# Editing a minibinder against a Cocleimonas OmpA family protein

Target, an OmpA family protein from Cocleimonas (possibly one domain of it): MNKTLLSTTLSVILLSGVSTAHANDFYFAANGMHAEYGDDFDEAGFNVAVGKYIGSGKHVSLELGYTDFGDTAISQGGIEREFEATAIQFSAVGYVPLTPRAGIYGRVGAERIRTEVSSNNVRVRVEETNPFVGVGGYYNVTENIDVRIEYQRHEQLDEYFDSYNAGLTVDTL

Starting binder, 65 residues: SMLHPVRHVIRKTIELLKNGDPDVPILIEVDGVHYNNHDMDDETLQRVIRRLEDAYDQIEAELAQ

Here is the predicted structure of the unmutated complex.
């Protein structure tokens, strides 16, 4: 996805949300992430998102997010190598309350993953649009703040990889 | 090891380039020169593929140690 299309899409979503929503319907999310690619390779990353509850009762939300799965670079034997992945994400989240303050949720979405690798003087960037899924739990700490933990499965270049996420959401007023 | 995911991306890129006009956007930089999969003539494409194969072979040699 090129930068102009991405910028236009984000602008339209943000403008639409501001013009049609009550303050209680929106939230921001931020998470620390651990991405596991297998073969004893993992990375630390993060994601941020803006979300909007739809309907009443906070049972379903839509999220638009950005994930940095991590960036690892090493130099060994005079050869420099780097692996990096990022994504722009759109997803729907469904919540199942278990207590007045806690519950579980599921996520289904689509993401545009950009994977960049380099080995010495050669660098490659590949972009794909793939589905991703997640399951997690939330706990309401205050009226406006939840904490979340979440497992997600992603796909890139015909392989699956996993992420483990923990963070919070903050409702807007 | 980071060698595995780097090897995988390079291998899949070579496959995509050899299969011709893929829908997947691919950008390649070799020695500071940028290429994309839609703008390379055949001679340039083969040079880029050889450089990717060299990088792949270097990784394979390290994994064999």
């Amino acid at each position: 996805m090129n930068k102009t299309l991405l910028s236009t899409t984000l602008s339209v979503i943000l403008l639409s949300g501001v013009s049609t929503a009550h303050a209680n319907d929106f939230y921001f999310a931020a998470n620390g992430m651990h991405a596991e690619y297998g073969d004893d390779f993992d990375e630390a990353g993060f994601n941020v998102a803006v979300g909007k509850y739809i309907g009443s009762g906070k049972h379903v939300s839509l999220e638009l997010g950005y994930t940095d799965f991590g960036d690892t670079a090493i130099s060994q034997g005079g050869i420099e190598r780097e692996f990096e992945a990022t994504a722009i994400q759109f997803s729907a989240v469904g919540y199942v309350p278990l207590t007045p303050r806690a519950g579980i949720y599921g996520r289904v979405g689509a993401e545009r993953i950009r994977t960049e690798v380099s080995s010495n003087n050669v660098r490659v960037r590949v972009e794909e649009t793939n589905p991703f899924v997640g399951v997690g739990g939330y706990y309401n700490v205050t009226e406006n703040i939840d904490v979340r933990i979440e497992y997600q499965r992603h796909e890139q270049l015909d392989e699956y990889f996993d992420s483990y996420n923990a963070g919070l959401t903050v409702d807007t007023l | 090891s980071m060698l595995h995911p780097v090897r995988h991306v390079i291998r899949k890129t070579i496959e995509l380039l050899k299969n011709g006009d893929p829908d997947v956007p691919i950008l390649i930089e070799v020695d500071g020169v940028h290429y994309n999969n839609h703008d390379m003539d055949d001679e340039t494409l083969q040079r880029v593929i050889r450089r990717l194969e060299d990088a792949y072979d270097q990784i394979e040699a390290e994994l064999a140690q």

The site lay mostly on the target's strands. The binder's helix 1 covered a largely hydrophobic surface including target F41, F83, V117 and L157. Its strand 1 and flanking loops formed backbone hydrogen bonds with target N121, R123, R125 and E127, while helix 2 reached target R81 and V122.

All structures and outcomes here were computed, and none was measured in an assay. Each candidate was made from, and compared with, the best design up to that point, called the parent sequence.

## Helix 2 beside target V122

The first candidate, R51F, replaced a helix 2 arginine that rested on target V122. In silico, its affinity was on par with the parent sequence. The ring reached target R81, V117, S118, S119, V122 and V124, but the binder shifted: its M2 left target F41 and T72, and its S1 lost a hydrogen bond to target D40. Gains and losses may have cancelled, and the edit was not kept.

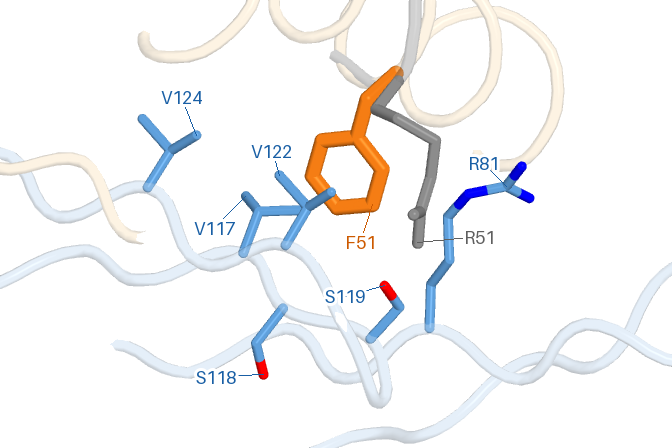
R51F near target R81, V117, V122 and V124, with the old binder laid onto the new pose; old side chains are gray, new ones orange and target residues blue. In every panel, a dashed line is a polar contact in that particular model; only those that persist from model to model count as bonds in the text.

R51I/L52I changed the same arginine and its neighbour, which only grazed target V122 and V124. This candidate was predicted to bind far less tightly than the parent sequence. I51 still met target V122, and I52 lay against V117, S118, V122 and V124. The binder shifted and lost those same N-terminal contacts, so that loss alone could not explain the drop. Adjacent β-branched residues may have strained the helix, though neither edit was tried alone.

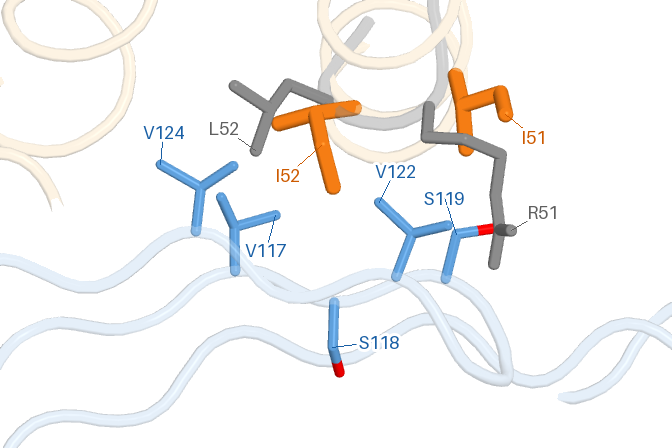
R51I/L52I near target V117, S118, V122 and V124, with the old binder laid onto the new pose.

## Helix 1 and its surroundings

H8K replaced a helix 1 histidine that hydrogen-bonded to target E159 and the backbone of L157. The binder ended up with about the same predicted affinity. Lysine formed salt bridges with target D39 and E159 but gave up the backbone bond, probably an even trade, and H8 stayed.

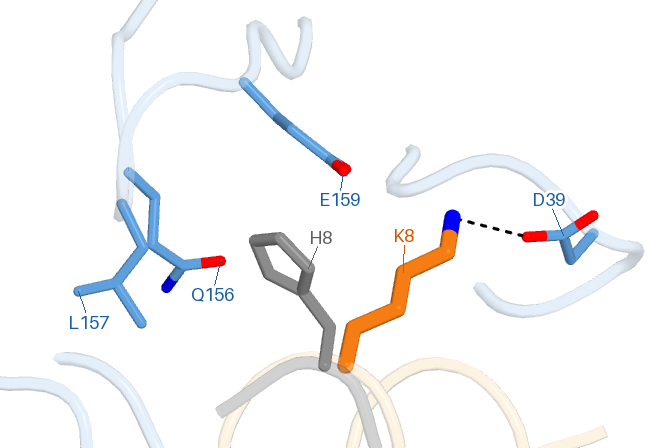
H8K with target D39, L157 and E159.

M2I altered the start of helix 1, where methionine nestled among target F41, T72, I74, R81, E82 and F83. With this edit introduced, predicted binding improved. Isoleucine touched the same residues, so no new partner accounted for the gain. A stiffer, branched side chain may have fitted this largely hydrophobic pocket more snugly, with less flexibility to lose. This candidate became the parent sequence.

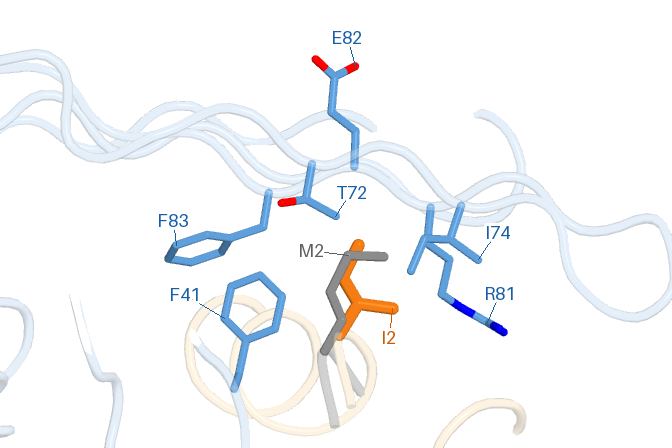
M2I among target F41, T72, I74, R81, E82 and F83.

V9L/I28K changed a helix 1 valine seated on target V117 and L157, and a strand 1 isoleucine that brushed V122, R123 and V124. Put simply, the pair made the modelled binder stick far less tightly. L9 additionally reached target T115 and V126, and K28 contacted R123, but binder I26 lost target V126 and binder K12 no longer packed against target D158. Crowding at position 9 or a charge in the hydrophobic setting of position 28 could have been responsible.

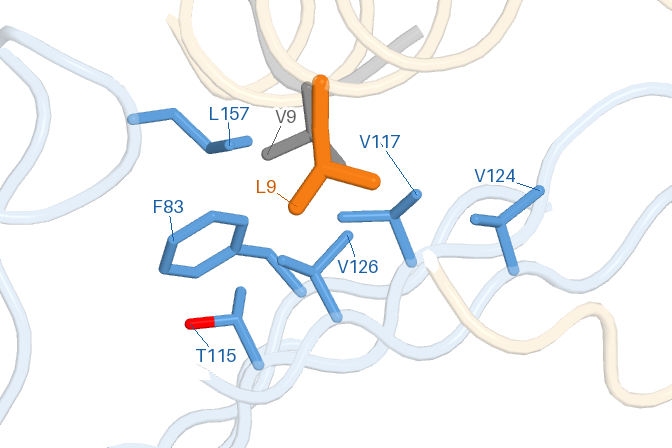
V9L with target T115, V117, V126 and L157.

H4Y replaced a helix 1 histidine that leaned on target D40 in the parent sequence. Computed affinity was essentially unchanged. Tyrosine lay against target D39 instead, and binder S1 gained a backbone hydrogen bond to that residue. This acidic edge probably offered little to a larger ring, and H4 was retained.

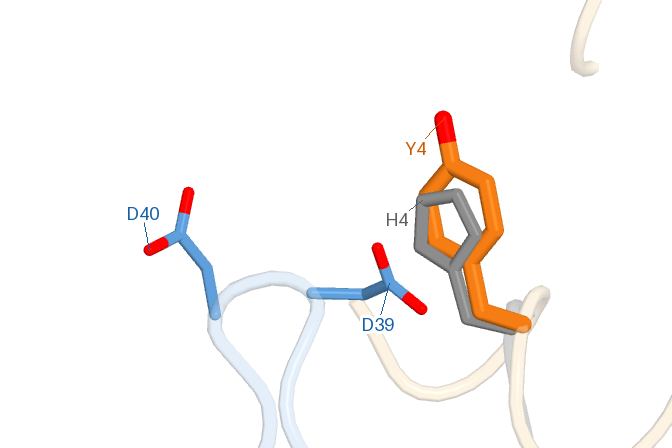
H4Y beside target D39 and D40.

L16M/P22T changed a helix 1 leucine in marginal contact with target L157 and a loop proline with no lasting target contact. The candidate was expected to bind more tightly than the parent sequence. M16 remained marginal and T22 made no stable contact, so the contacts did not explain the gain. An effect on the binder's own fold was possible, but neither edit could be credited separately. Both were carried forward in the new parent sequence.

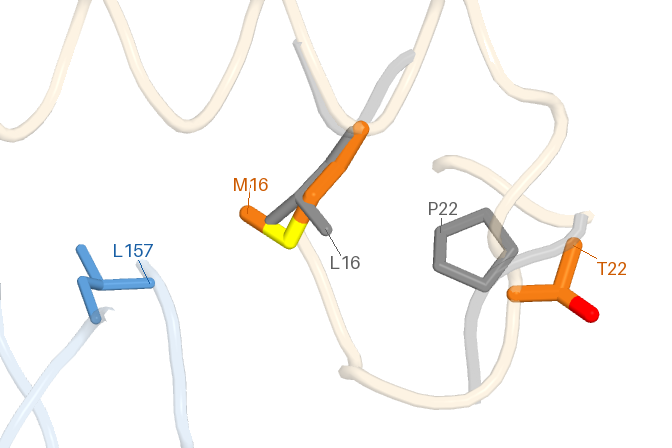
L16M/P22T with target L157.

## Helix 2 near target R81, and the strand edge

I59H replaced a helix 2 isoleucine that scarcely reached target R81. Here the binder ended up with much weaker predicted binding, although histidine pressed against R81 and hydrogen-bonded to it. Binder H4 also exchanged its contact with target D40 for a hydrogen bond to E159. Isoleucine may have supported the binder's hydrophobic packing in a way a polar ring could not.

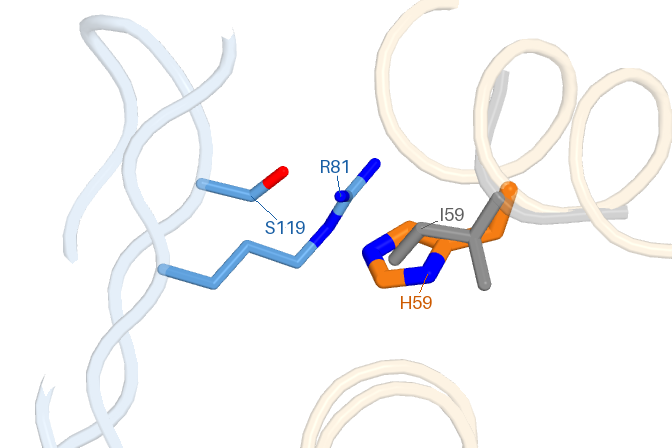
I59H near target R81 and S119.

L27I/E62D changed a strand 1 leucine, which lay against target R125 and paired with its backbone, and a helix 2 glutamate salt-bridged to target R81. With both introduced, modelled binding stayed about the same. Each new residue preserved those interactions, as suited such conservative edits. Elsewhere, binder I28, V30 and A55 gained contacts, while I2 lost target I74 and D31 lost its backbone bond to target N121. The pair was not kept.

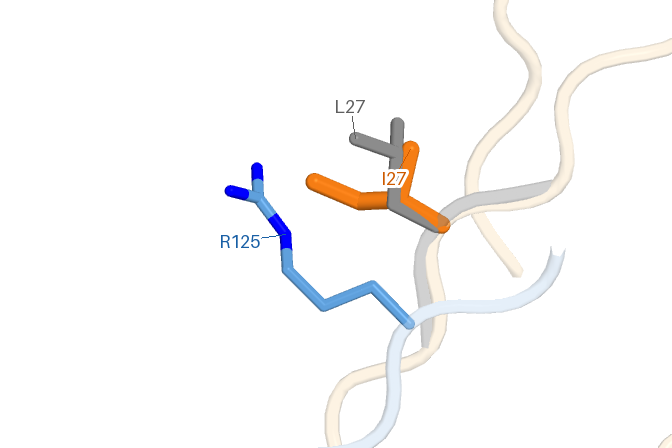
L27I beside target R125.

The next candidate carried L27I alone, at the same contact with target R125. In the prediction, it held the target just as before and was also set aside. Backbone pairing and side-chain packing both persisted. The peripheral rearrangements did not recur, suggesting that they had depended on E62D.

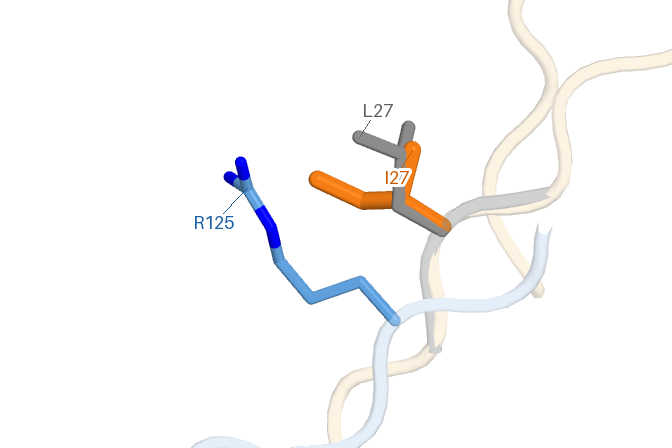
L27I as a single edit, with target R125.

L27E/V30A changed that leucine again, together with a strand 1 valine that skimmed target N121. In silico, affinity matched the parent sequence, which stayed in place. E27 kept the backbone bond and formed a salt bridge with target R125, while A30 lightly touched N121 and V122. The tolerance of leucine, isoleucine and glutamate suggested that position 27 contributed mainly through its backbone.

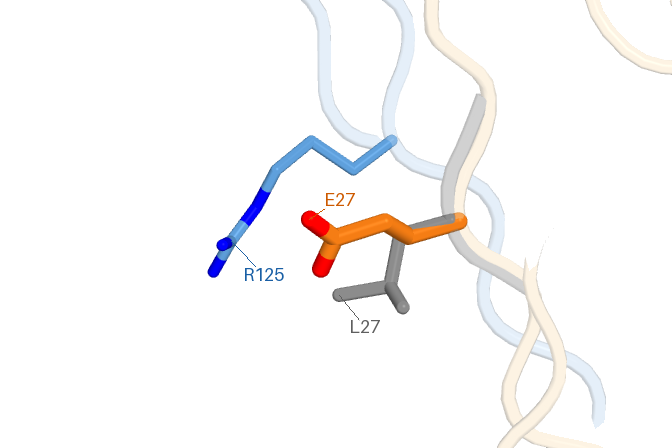
L27E beside target R125.

Q58K/I59E changed a helix 2 glutamine resting on target I79 and the isoleucine at the fringe of target R81. This candidate was predicted to bind less tightly than the parent sequence. K58 moved to target N120, and E59 formed a salt bridge with R81 and a hydrogen bond with S119. As with I59H, new polar contacts may not have repaid the loss of a hydrophobic side chain, although Q58K could have shared the blame.

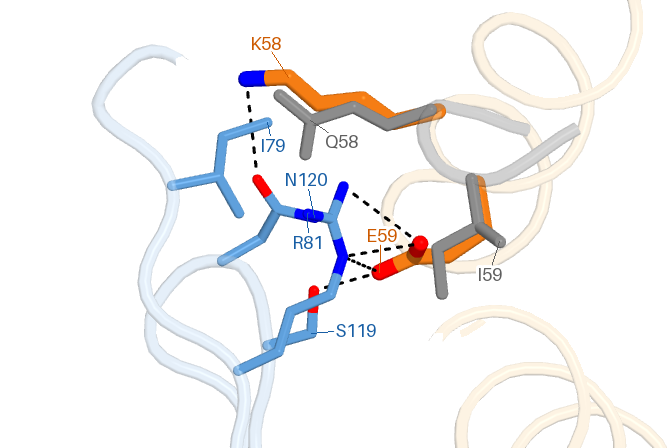
Q58K/I59E with target I79, R81, S119 and N120.

R51K returned to the helix 2 arginine, which by then only brushed target N121 and V122. The binder ended up with similar computed affinity. Lysine kept the charge and a faint contact with V122. Together with R51F, this suggested that the interface did not depend on arginine here, and the parent sequence was unchanged.

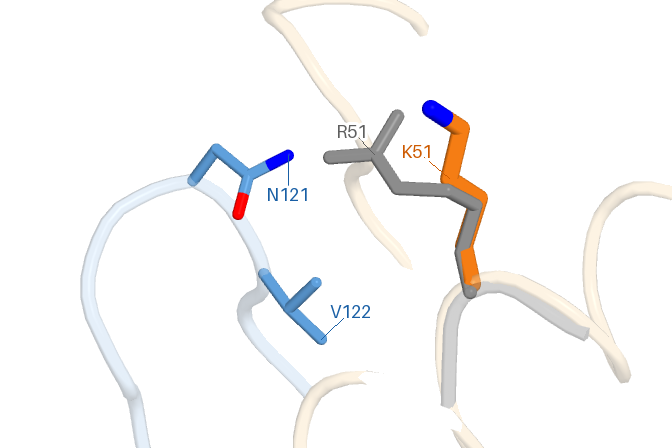
R51K near target N121 and V122.

Q58E put a charge on the position that rested on target I79. With it introduced, predicted binding held steady. Glutamate only grazed target I79, R81 and S119, forming no salt bridge. The original packing was probably worth little, and the edit was not adopted.

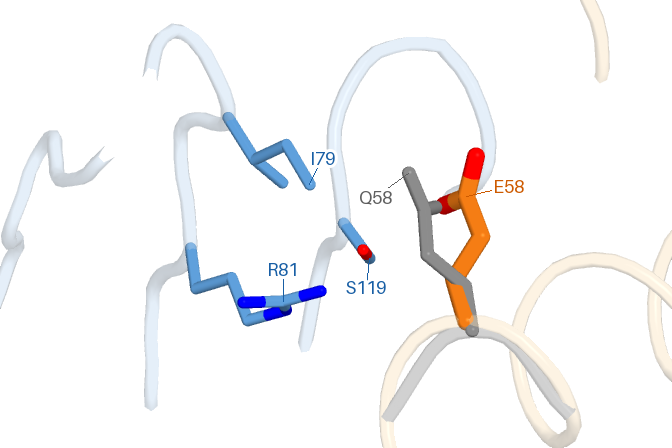
Q58E near target I79, R81 and S119.

## The N terminus and the helix–strand junction

S1D replaced the binder's first residue, whose backbone hydrogen-bonded to target D40. The modelled binder stuck about as tightly as before. Aspartate made backbone bonds with both target D39 and D40, and binder H4 moved from D40 to D39. Bonds made through the backbone probably left the side chain unimportant, even beside acidic residues. S1 stayed.

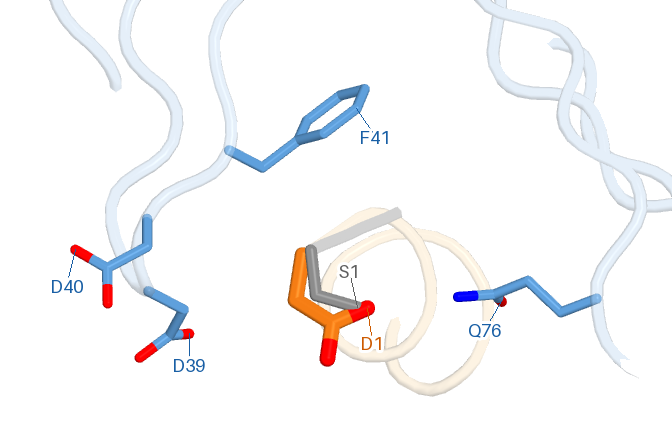
S1D with target D39, D40, F41 and Q76.

V9F/I28D revisited the valine on target V117 and L157 and the isoleucine bordering R123 and V124. Computed affinity fell far below that of the parent sequence. F9 spread onto target F83, T115, V126 and Q156, and D28 formed a salt bridge with R125. However, binder P25 and L27 lost their backbone bonds to target E127 and R125, and binder I26 again left target V126. Bulk at position 9, charge at position 28, or both may have prised the strands apart.

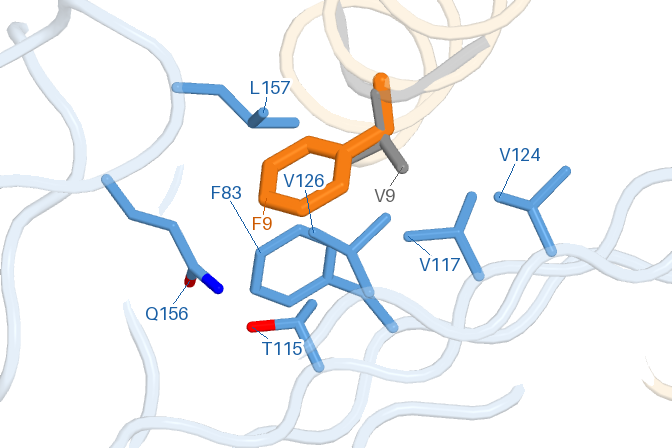
V9F with target F83, T115, V117, V126, Q156 and L157.

E29L replaced a strand 1 glutamate whose backbone paired with target R123. The candidate was expected to bind as well as the parent sequence and was not kept. Leucine preserved the pairing and lay along R123. Binder V30 gained contact with target V122, while binder D31 lost its backbone bond to target N121. Again, the backbone seemed to matter more than the side chain.

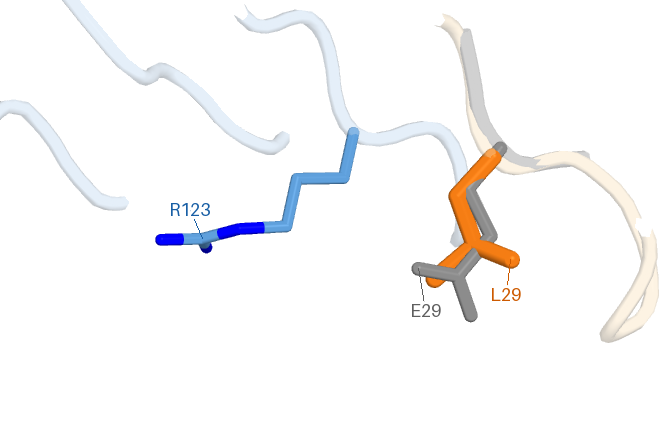
E29L beside target R123.

## What this target wants from a binder

The best design carried M2I/L16M/P22T, with a confidently modelled interface and better predicted binding than the start: SILHPVRHVIRKTIEMLKNGDTDVPILIEVDGVHYNNHDMDDETLQRVIRRLEDAYDQIEAELAQ

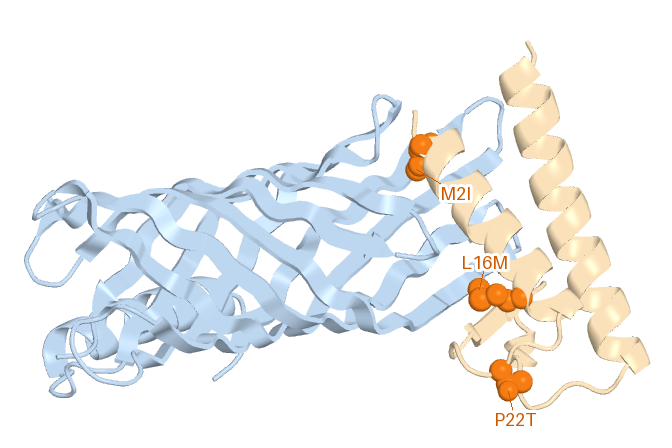
The whole final complex, with the target pale blue, the binder pale orange and side chains that differ from the start as orange spheres.

The predictions favored a hydrophobic face on helix 1. Isoleucine was preferred to methionine at binder position 2, in the pocket around target F41, I74 and F83, with binder P5, V6 and V9 continuing across target F83, V117 and L157. M16 and T22 were favored as a pair, for reasons the contacts did not reveal.

The models also favored intact backbone pairing from binder positions 25, 27, 29 and 31 to target E127, R125, R123 and N121. Positions 27 and 29 accepted either hydrophobic or acidic side chains. At the rim, binder K12 and E62 formed salt bridges with target D158 and R81, while positions 1, 4, 8, 51 and 58 tolerated single edits without predicted gain.

The predictions argued against enlarging binder V9 while charging I28, placing isoleucines at both 51 and 52, or making I59 polar. Each of those candidates gained contacts yet lost predicted affinity, so the safer choice was to keep V9, I28, L52 and I59 and preserve the fit of the helix and the paired strand.